Q: The target is an archaeal E2F/DP family winged-helix DNA-binding domain-containing protein, possibly just one domain of it: MPNLEEITRKTIKLLKTSGEALTAEEIASKLNVKKRRVYDVLAVLSATNLIQIRKRGRKQVARWVGLEETSKGLTVEGRGVRIKAEIIGKVVTYPNEVVIFFKGEKATVSPLS

The starting design is a 64-residue minibinder: SSPKEMLIDIMIETDGNYDLAFEMVEDIIERSGGSPEALELYRLVVRSEKIAKELYGDNPDDDD

This is the structural model for those sequences.
């Protein structure tokens, strides 16, 4: 039986090459593994923001997002930033950071100038 | 390694066992003195478990 490492690797490959959102059942069938194992993998990948899980009708589908290194280390010079998103949700402010939750698929960040 | 990479590694090492994963992360927190990286890792394990429970509870295969 494949271990979680192998299932994770194959799931990532499948989602990246598929180019479309897949259900856990489709992933389990294509990899010939138990759906429970796919849920474990999807949970980890979603928690790390490598995939996005959305509802399509009555089913949940997973899609590769690939929020890789270029999106994590953005540096903005100046005294402020503009953030544009379709929907901005909760904003939490700490002394040295702000955490912004948004409900769309992406946001743009730009300097105020 | 980043906290996200550590989550993936821990879940692979524990073969999806969250009880064991939490034990490992709690040890990392203790040994690091509560470093920001270790605390973020803990939050990621909590998030991963929550998502897993939602996937099991909202399992689309019951609707086939």
């Amino acid at each position: 039986m494949p271990n979680l490492e192998e299932i994770t690797r194959k799931t990532i490959k499948l989602l990246k090459t598929s180019g479309e959102a897949l259900t856990a059942e489709e992933i389990a069938s294509k990899l010939n593994v138990k759906k429970r194992r796919v849920y474990d993998v999807l949970a980890v990948l979603s928690a790390t923001n490598l995939i996005q899980i959305r509802k399509r009708g009555r089913k949940q589908v997973a899609r590769w997002v690939g929020l890789e290194e270029t999106s994590k280390g953005l540096t903005v010079e100046g005294r402020g930033v503009r953030i544009k998103a379709e929907i901005i949700g909760k904003v939490v402010t700490y002394p040295n950071e702000v955490v912004i939750f948004f409900k769309g698929e992406k946001a743009t960040v730009s300097p105020l100038s | 390694s980043s906290p996200k990479e550590m989550l993936i590694d821990i879940m692979i090492e524990t073969d999806g066992n969250y009880d064991l994963a939490f034990e490992m992360v709690e040890d990392i927190i203790e040994r690091s003195g509560g470093s920001p990286e270790a605390l973020e890792l803990y939050r990621l394990v909590v998030r991963s478990e929550k998502i897993a429970k939602e996937l099991y509870g909202d399992n689309p295969d019951d609707d086939d």

How does it sit?

A: Its first and third helices lie against the target helix running from Arg36 to Thr48. From binder helix 1, Leu7 and Met11 cover the target's Val44. From helix 3, Ile51 and Leu55 flank the target's Ala43. The structures and binding effects here all come from computation, not measurement.

Q: The opening round puts asparagine in place of Asp15, which forms a salt bridge with the target's Arg37, and phenylalanine in place of Tyr56, which rests on the target's Arg36 and Tyr39 and hydrogen-bonds to its Asp40. Is this variant predicted to bind less well?

A: Yes, it is predicted to bind more weakly. Asn15 hydrogen-bonds to Arg37 but has no charge, and Phe56, lacking a hydroxyl for Asp40, only grazes Arg36. Either loss could matter. The starting design remains the baseline, the best so far.

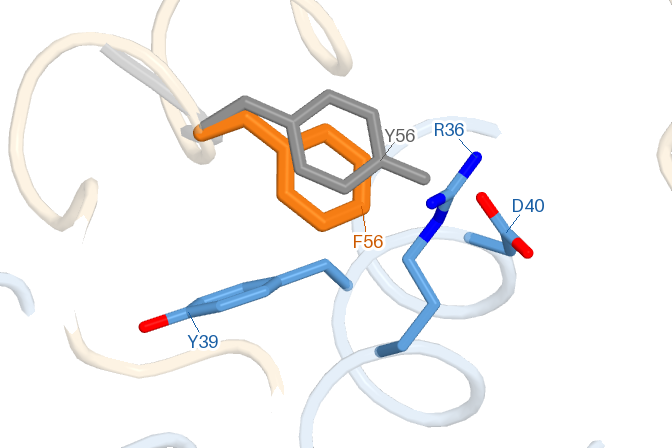
Phenylalanine in place of Tyr56, with the old binder laid onto the new pose, near the target's Arg36, Tyr39 and Asp40 (old side chain gray, new orange, target residues blue). These views use one predicted model apiece and draw its polar contacts as dashes; only those that persist from model to model count as bonds in the text.

Q: Now asparagine replaces Ser2, which has no steady contact, and tryptophan replaces Ala52 in helix 3, which just brushes the target's Ala43. What's the predicted effect?

A: Positive, and both substitutions enter the baseline. Trp52 lies against the target's Tyr39, Asp40 and Ala43 and hydrogen-bonds to Asp40, while Tyr56 gives up that bond. Asn2 makes no steady contact here, so the likelier cause is the large ring filling space that alanine leaves empty.

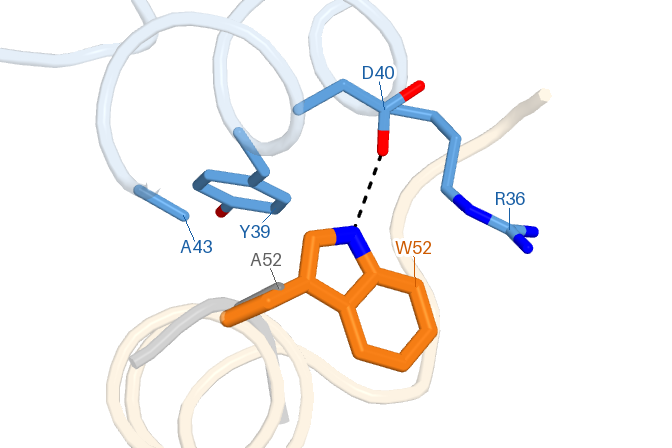
Tryptophan in place of Ala52, among the target's Arg36, Tyr39, Asp40 and Ala43.

Q: In helix 2, take arginine in place of Glu26 and glutamate in place of Asp27. Neither old residue touches the target steadily. Would you expect a looser hold?

A: No, the modelled hold tightens, and both are carried forward. The new side chains make no steady contact either, and the binder's Lys4 loses a hydrogen bond to the backbone of the target's Thr48. The contacts at these sites don't explain the gain.

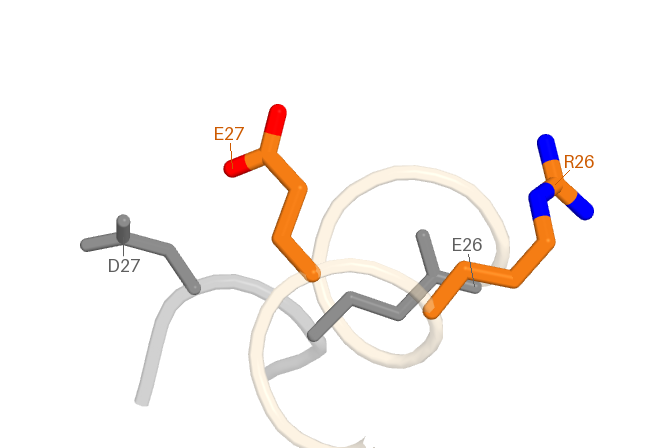
Arginine in place of Glu26 and glutamate in place of Asp27, with no target residue close enough to draw.

Q: In helix 3, Arg43 leans on the target's Phe101, and Arg47 hydrogen-bonds to the target's Asn49 and Ala47 backbone. Do tyrosine in place of Arg43 and methionine in place of Arg47 strengthen predicted binding?

A: No, predicted binding gets weaker, so the baseline stands. Tyr43 meets the target's Lys90 and Phe101, and Met47 also settles on Phe101. Methionine cannot supply arginine's hydrogen bonds, and the added packing may not repay their loss.

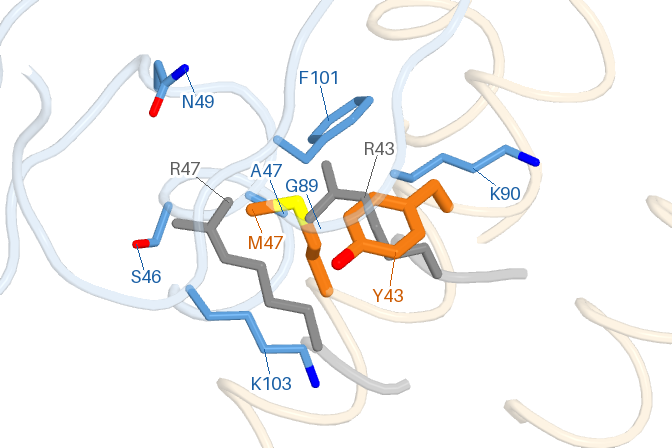
Methionine in place of Arg47 and tyrosine in place of Arg43, near the target's Ala47, Asn49, Lys90 and Phe101.

Q: Next is lysine in place of Leu44, which skims the target's Ala47 and Tyr94, with alanine in place of Leu55, which nestles among the target's Tyr39, Leu42, Ala43 and Ile53. Is this variant expected to bind less well than the baseline?

A: Yes, it is expected to bind far less well, with no reliable pose to read contacts from. Alanine probably leaves that hydrophobic patch unfilled, though a charge at position 44 could contribute.

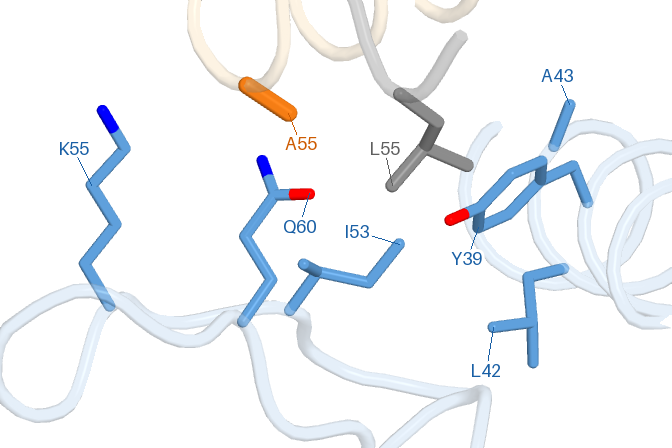
Alanine in place of Leu55, laid onto the earlier design's pose, near the target's Tyr39, Leu42, Ala43 and Ile53.

Q: In the current baseline, Asn2 rests on the target's Tyr94. What's the computed effect of leucine in place of Asn2, together with methionine in place of the lightly touching Leu44?

A: Negative. Leu2 has no steady contact, and Met44 grazes only the target's Ala47. Both have left Tyr94, which may outweigh a new contact between Leu55 and the target's Gln60.

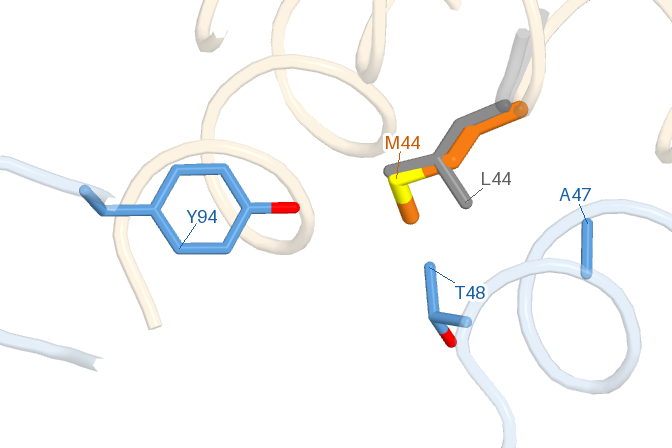
Methionine in place of Leu44, near the target's Ala47, Thr48 and Tyr94.

Q: Ile51 covers the target's Ala43, Ser46 and Ala47, and Trp52 sits against its Tyr39, Asp40 and Ala43. Would you expect lysine in place of each to loosen the hold?

A: Yes, the predicted hold loosens greatly. Lys52 forms a salt bridge with Asp40 but loses the ring's packing, Lys51 no longer reaches Ala47, and the binder's Ile8 slips off the target's Val44. An ion pair seems a poor trade for nonpolar coverage here.

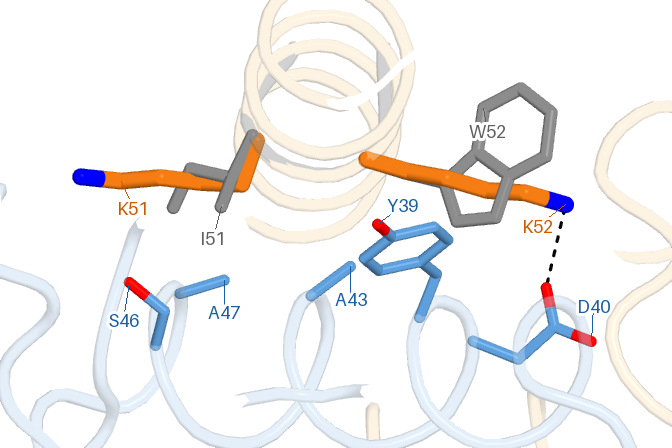
Lysines in place of Ile51 and Trp52, with the old binder laid onto the new pose, near the target's Tyr39, Asp40, Ala43, Ser46 and Ala47.

Q: Leu7 sits on the target's Val44, and Ser48 lightly touches its Ala43, Val44 and Ala47. Do isoleucine in place of Leu7 and threonine in place of Ser48 strengthen modelled binding?

A: No, modelled binding weakens. Ile7 keeps Val44 and Thr48 presses on Ala43 and Val44, but Ile8 loses Val44 and Arg47 loses its bond to the target's backbone. Side chains that branch close to the backbone may crowd this snug region.

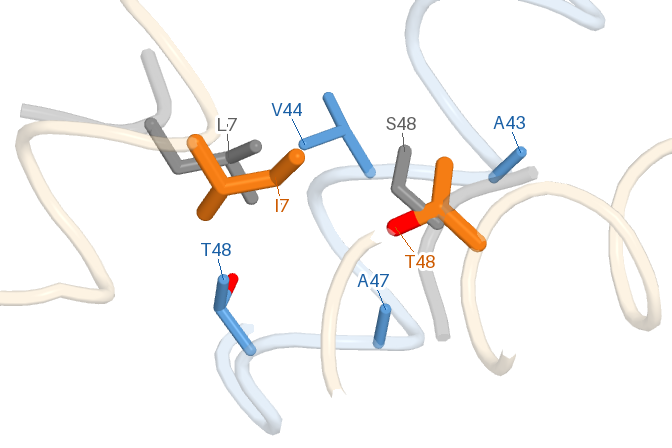
Threonine in place of Ser48 and isoleucine in place of Leu7, near the target's Ala43, Val44, Ala47 and Thr48.

Q: Consider glutamine in place of Leu7, over the target's Val44, and leucine in place of Arg47, which bonds to the target's Ala47 and Asn49. Is the variant predicted to bind less well than the baseline?

A: Yes, it is predicted to bind much more weakly, and no dependable pose emerges. A polar amide plausibly suits Val44 poorly, and leucine cannot make arginine's hydrogen bonds. Their shares can't be separated.

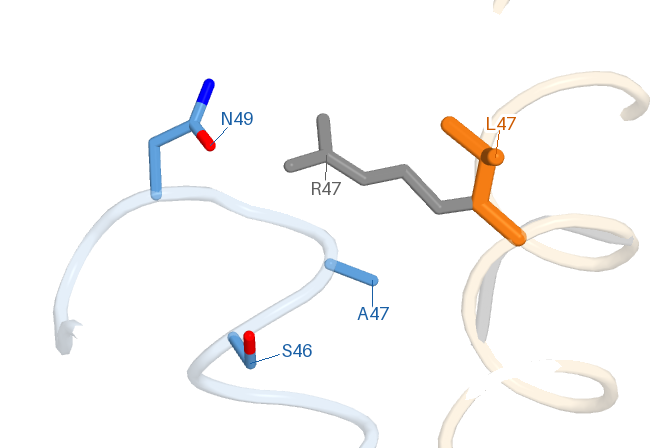
Leucine in place of Arg47, laid onto the earlier design's pose, near the target's Ser46, Ala47 and Asn49.

Q: Valine goes in place of Asp15, the partner of the target's Arg37, and phenylalanine in place of Ile51, over the target's Ala43, Ser46 and Ala47. What's the predicted effect?

A: Negative, and strongly so. The binder's placement becomes uncertain. Valine cannot form the salt bridge, and a rigid ring may be too bulky where the helices come so close.

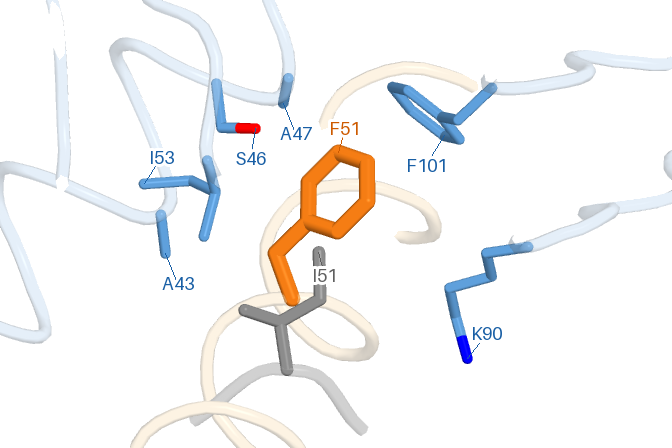
Phenylalanine in place of Ile51, near the target's Ala43, Ser46, Ala47 and Ile53.

Q: What about leucine in place of Met11, which lies on the target's Val44, with lysine again in place of Ile51 on that Ala43 patch? Would you expect the hold to loosen?

A: Yes, it is computed to loosen sharply, with no trustworthy pose. Both variants with Lys51 fare very poorly, which suggests the patch disfavors a charge, though neither tests it alone.

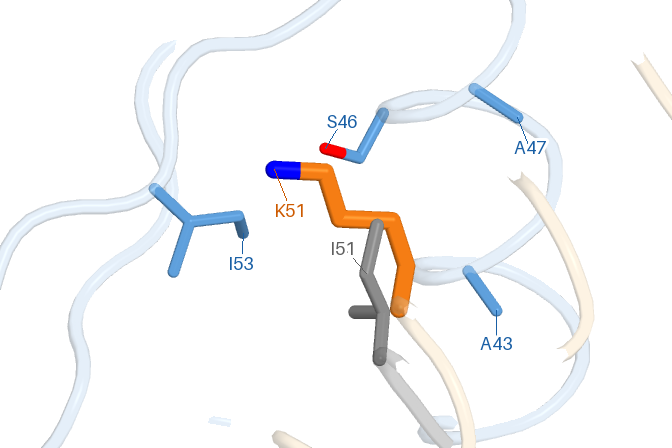
Lysine in place of Ile51, near the target's Ala43, Ser46, Ala47 and Ile53.

Q: Opening helix 1, Pro3 and Lys4 both touch the target's Tyr94, and Lys4 also meets its Thr48 and pairs with its Glu97. Do methionine in place of Pro3 and arginine in place of Lys4 strengthen predicted binding?

A: No, predicted binding gets weaker. Met3 has no steady contact, and Arg4 packs against Thr48 and bonds to its backbone. Losing Tyr94 and Glu97 is the likely cost, so keeping the charge need not keep the salt bridge.

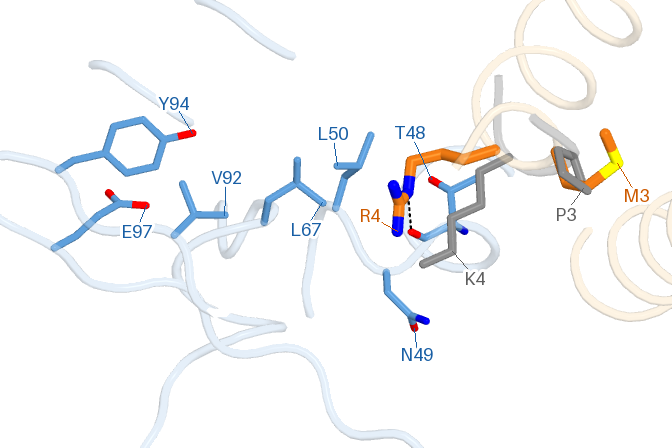
Arginine in place of Lys4 and methionine in place of Pro3, near the target's Thr48, Tyr94 and Glu97.

Q: This round has glutamate in place of Ile12, which lies against the target's Glu5, and methionine in place of Leu44, at the edge of the target's Ala47 and Tyr94. Is this variant expected to bind less well?

A: Yes, it is expected to bind far more weakly. Glu12 puts a negative charge beside Glu5, Met44 only skims Ala47, and Ile8 leaves the target's Val44. The earlier Met44 variant suffers less, so repulsion probably adds to the damage.

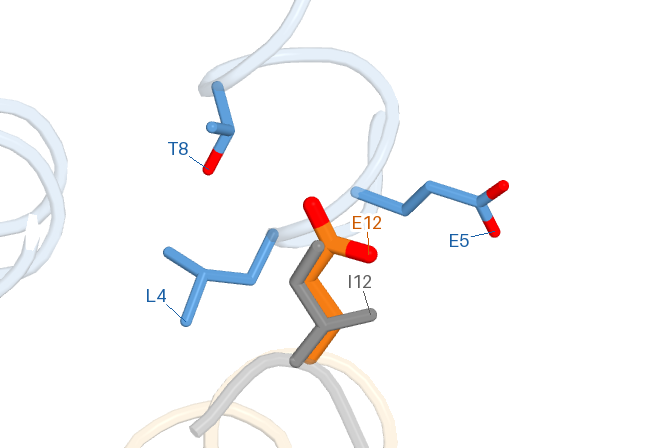
Glutamate in place of Ile12, near the target's Leu4, Glu5 and Thr8.

Q: Take leucine in place of Ile8, on the target's Val44, and leucine in place of Tyr56, which now rests only on the target's Arg36. What's the modelled effect?

A: Neutral, so the baseline is kept. Leu8 brushes the target's Thr8 and Val44, and Leu56 meets Arg36 and Tyr39, while Trp52 loses some packing. Gains and losses may cancel, and with Trp52 present, Tyr56's hydroxyl appears dispensable.

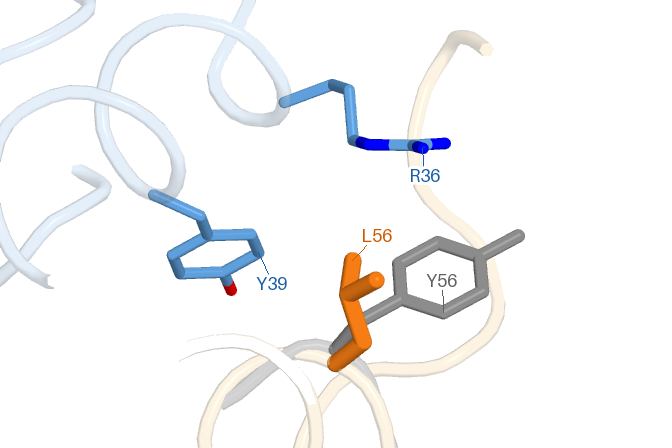
Leucine in place of Tyr56, near the target's Arg36 and Tyr39.

Q: Tryptophan goes in place of Leu7, on the target's Val44, and glutamine in place of Asp63, a tail residue paired with the target's Arg36. Would you expect a looser hold?

A: Yes, the predicted hold loosens. Trp7 still covers Val44, with no new partner for its bulk, and Gln63 makes no steady contact. The missing salt bridge is a plausible cause, as is a poorer fit at position 7.

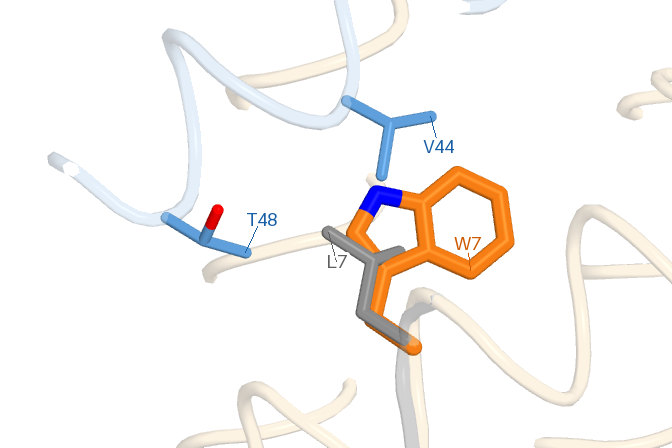
Tryptophan in place of Leu7, with the old binder laid onto the new pose, near the target's Val44 and Thr48.

Q: Also in the tail, Asp62 forms a salt bridge with the target's Lys35 and a hydrogen bond with its Tyr39. Does phenylalanine there, with glutamine in place of Leu7 on the target's Val44, strengthen computed binding?

A: No, computed binding gets far weaker. Phe62 loses those bonds and merely grazes the target's Arg36, while Gln7 only skims its Val44, Ala47 and Thr48. A polar anchor and a hydrophobic contact go together, and both probably count.

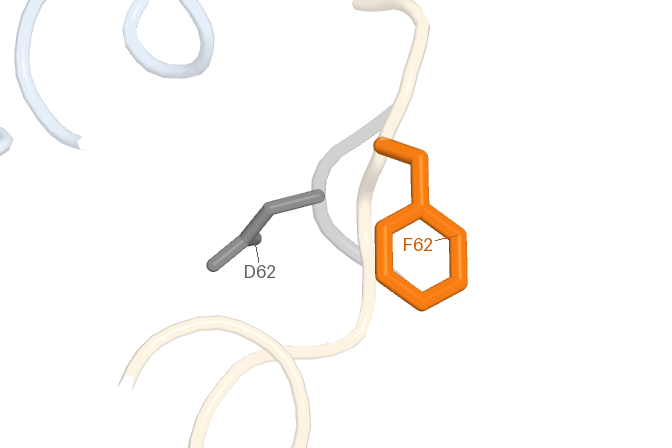
Phenylalanine in place of Asp62, with the old binder laid onto the new pose and no target residue close enough to draw.

Q: In helix 3, Glu40 touches the target's Val92 and hydrogen-bonds to its Tyr94, while Leu44 skims its Ala47 and Tyr94. With methionine in place of Glu40 and valine in place of Leu44, is the variant predicted to bind less well?

A: Yes, it is predicted to bind more weakly. Val44 of the binder sits more firmly on Ala47, but Met40 has no steady contact. Giving up Tyr94 again looks costly.

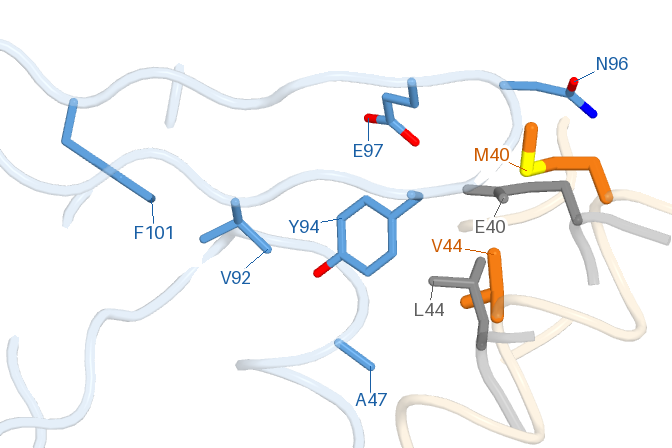
Methionine in place of Glu40 and valine in place of Leu44, near the target's Ala47, Val92 and Tyr94.

Q: Isoleucine goes in place of Lys4, which meets the target's Thr48, Tyr94 and Glu97, and in place of Leu39, which grazes the target's Lys90. What's the predicted effect?

A: Negative. Ile4 keeps only Thr48, Ile39 has no steady contact, and Ile8 comes off the target's Val44. As with Arg4, losing Tyr94 and Glu97 is a likely reason.

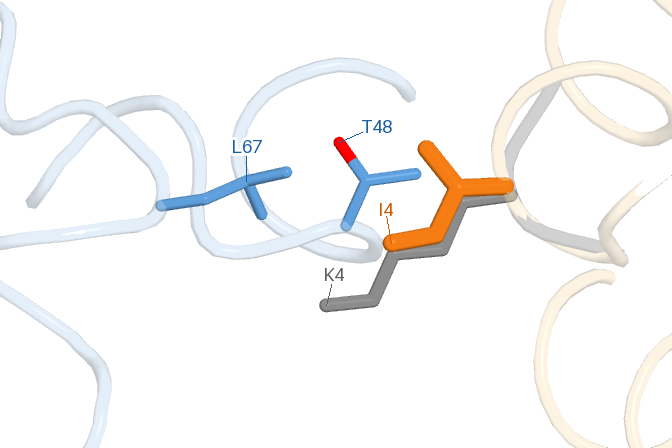
Isoleucine in place of Lys4, near the target's Thr48 and Leu67.

Q: Which design is best overall?

A: The baseline from the third round, carrying Asn2, Arg26, Glu27 and Trp52: SNPKEMLIDIMIETDGNYDLAFEMVREIIERSGGSPEALELYRLVVRSEKIWKELYGDNPDDDD

It is predicted to bind far better than the start, and its modelled interface is confident.

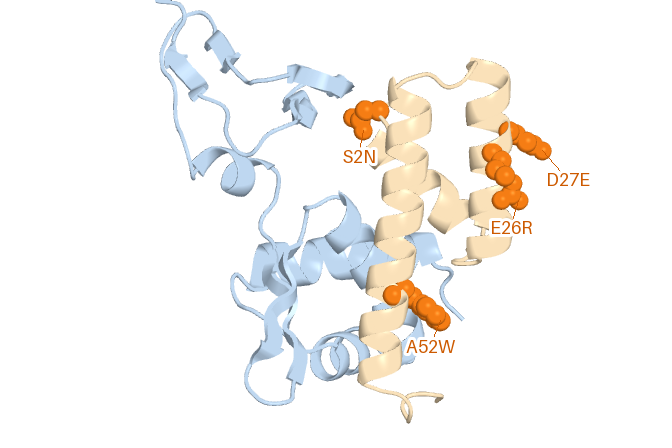
The final complex, with the target pale blue, the binder pale orange and the side chains that differ from the start as orange spheres.

Q: What does this target want from a binder?

A: Substitutions come in pairs, so each position's role is an inference. The predictions favor a close-fitting nonpolar center: Leu7, Ile8 and Met11 over the target's Val44, Ile51 and Leu55 around its Ala43, and a large ring at position 52 that covers its Tyr39 and hydrogen-bonds to its Asp40.

Around that, they favor matched polar partners: Asp15, Asp62 and Asp63 for the target's Arg37, Lys35 and Arg36, Lys4 for its Glu97, Glu40 for its Tyr94, and Arg47 for its Asn49 and Ala47 backbone. Positions 8 and 56 appear to tolerate leucine. The predictions disfavor charged or polar replacements in the center, extra bulk at positions 7 and 51, a smaller side chain at 55, an acid beside the target's Glu5, and trading the rim's polar bonds for hydrophobic side chains.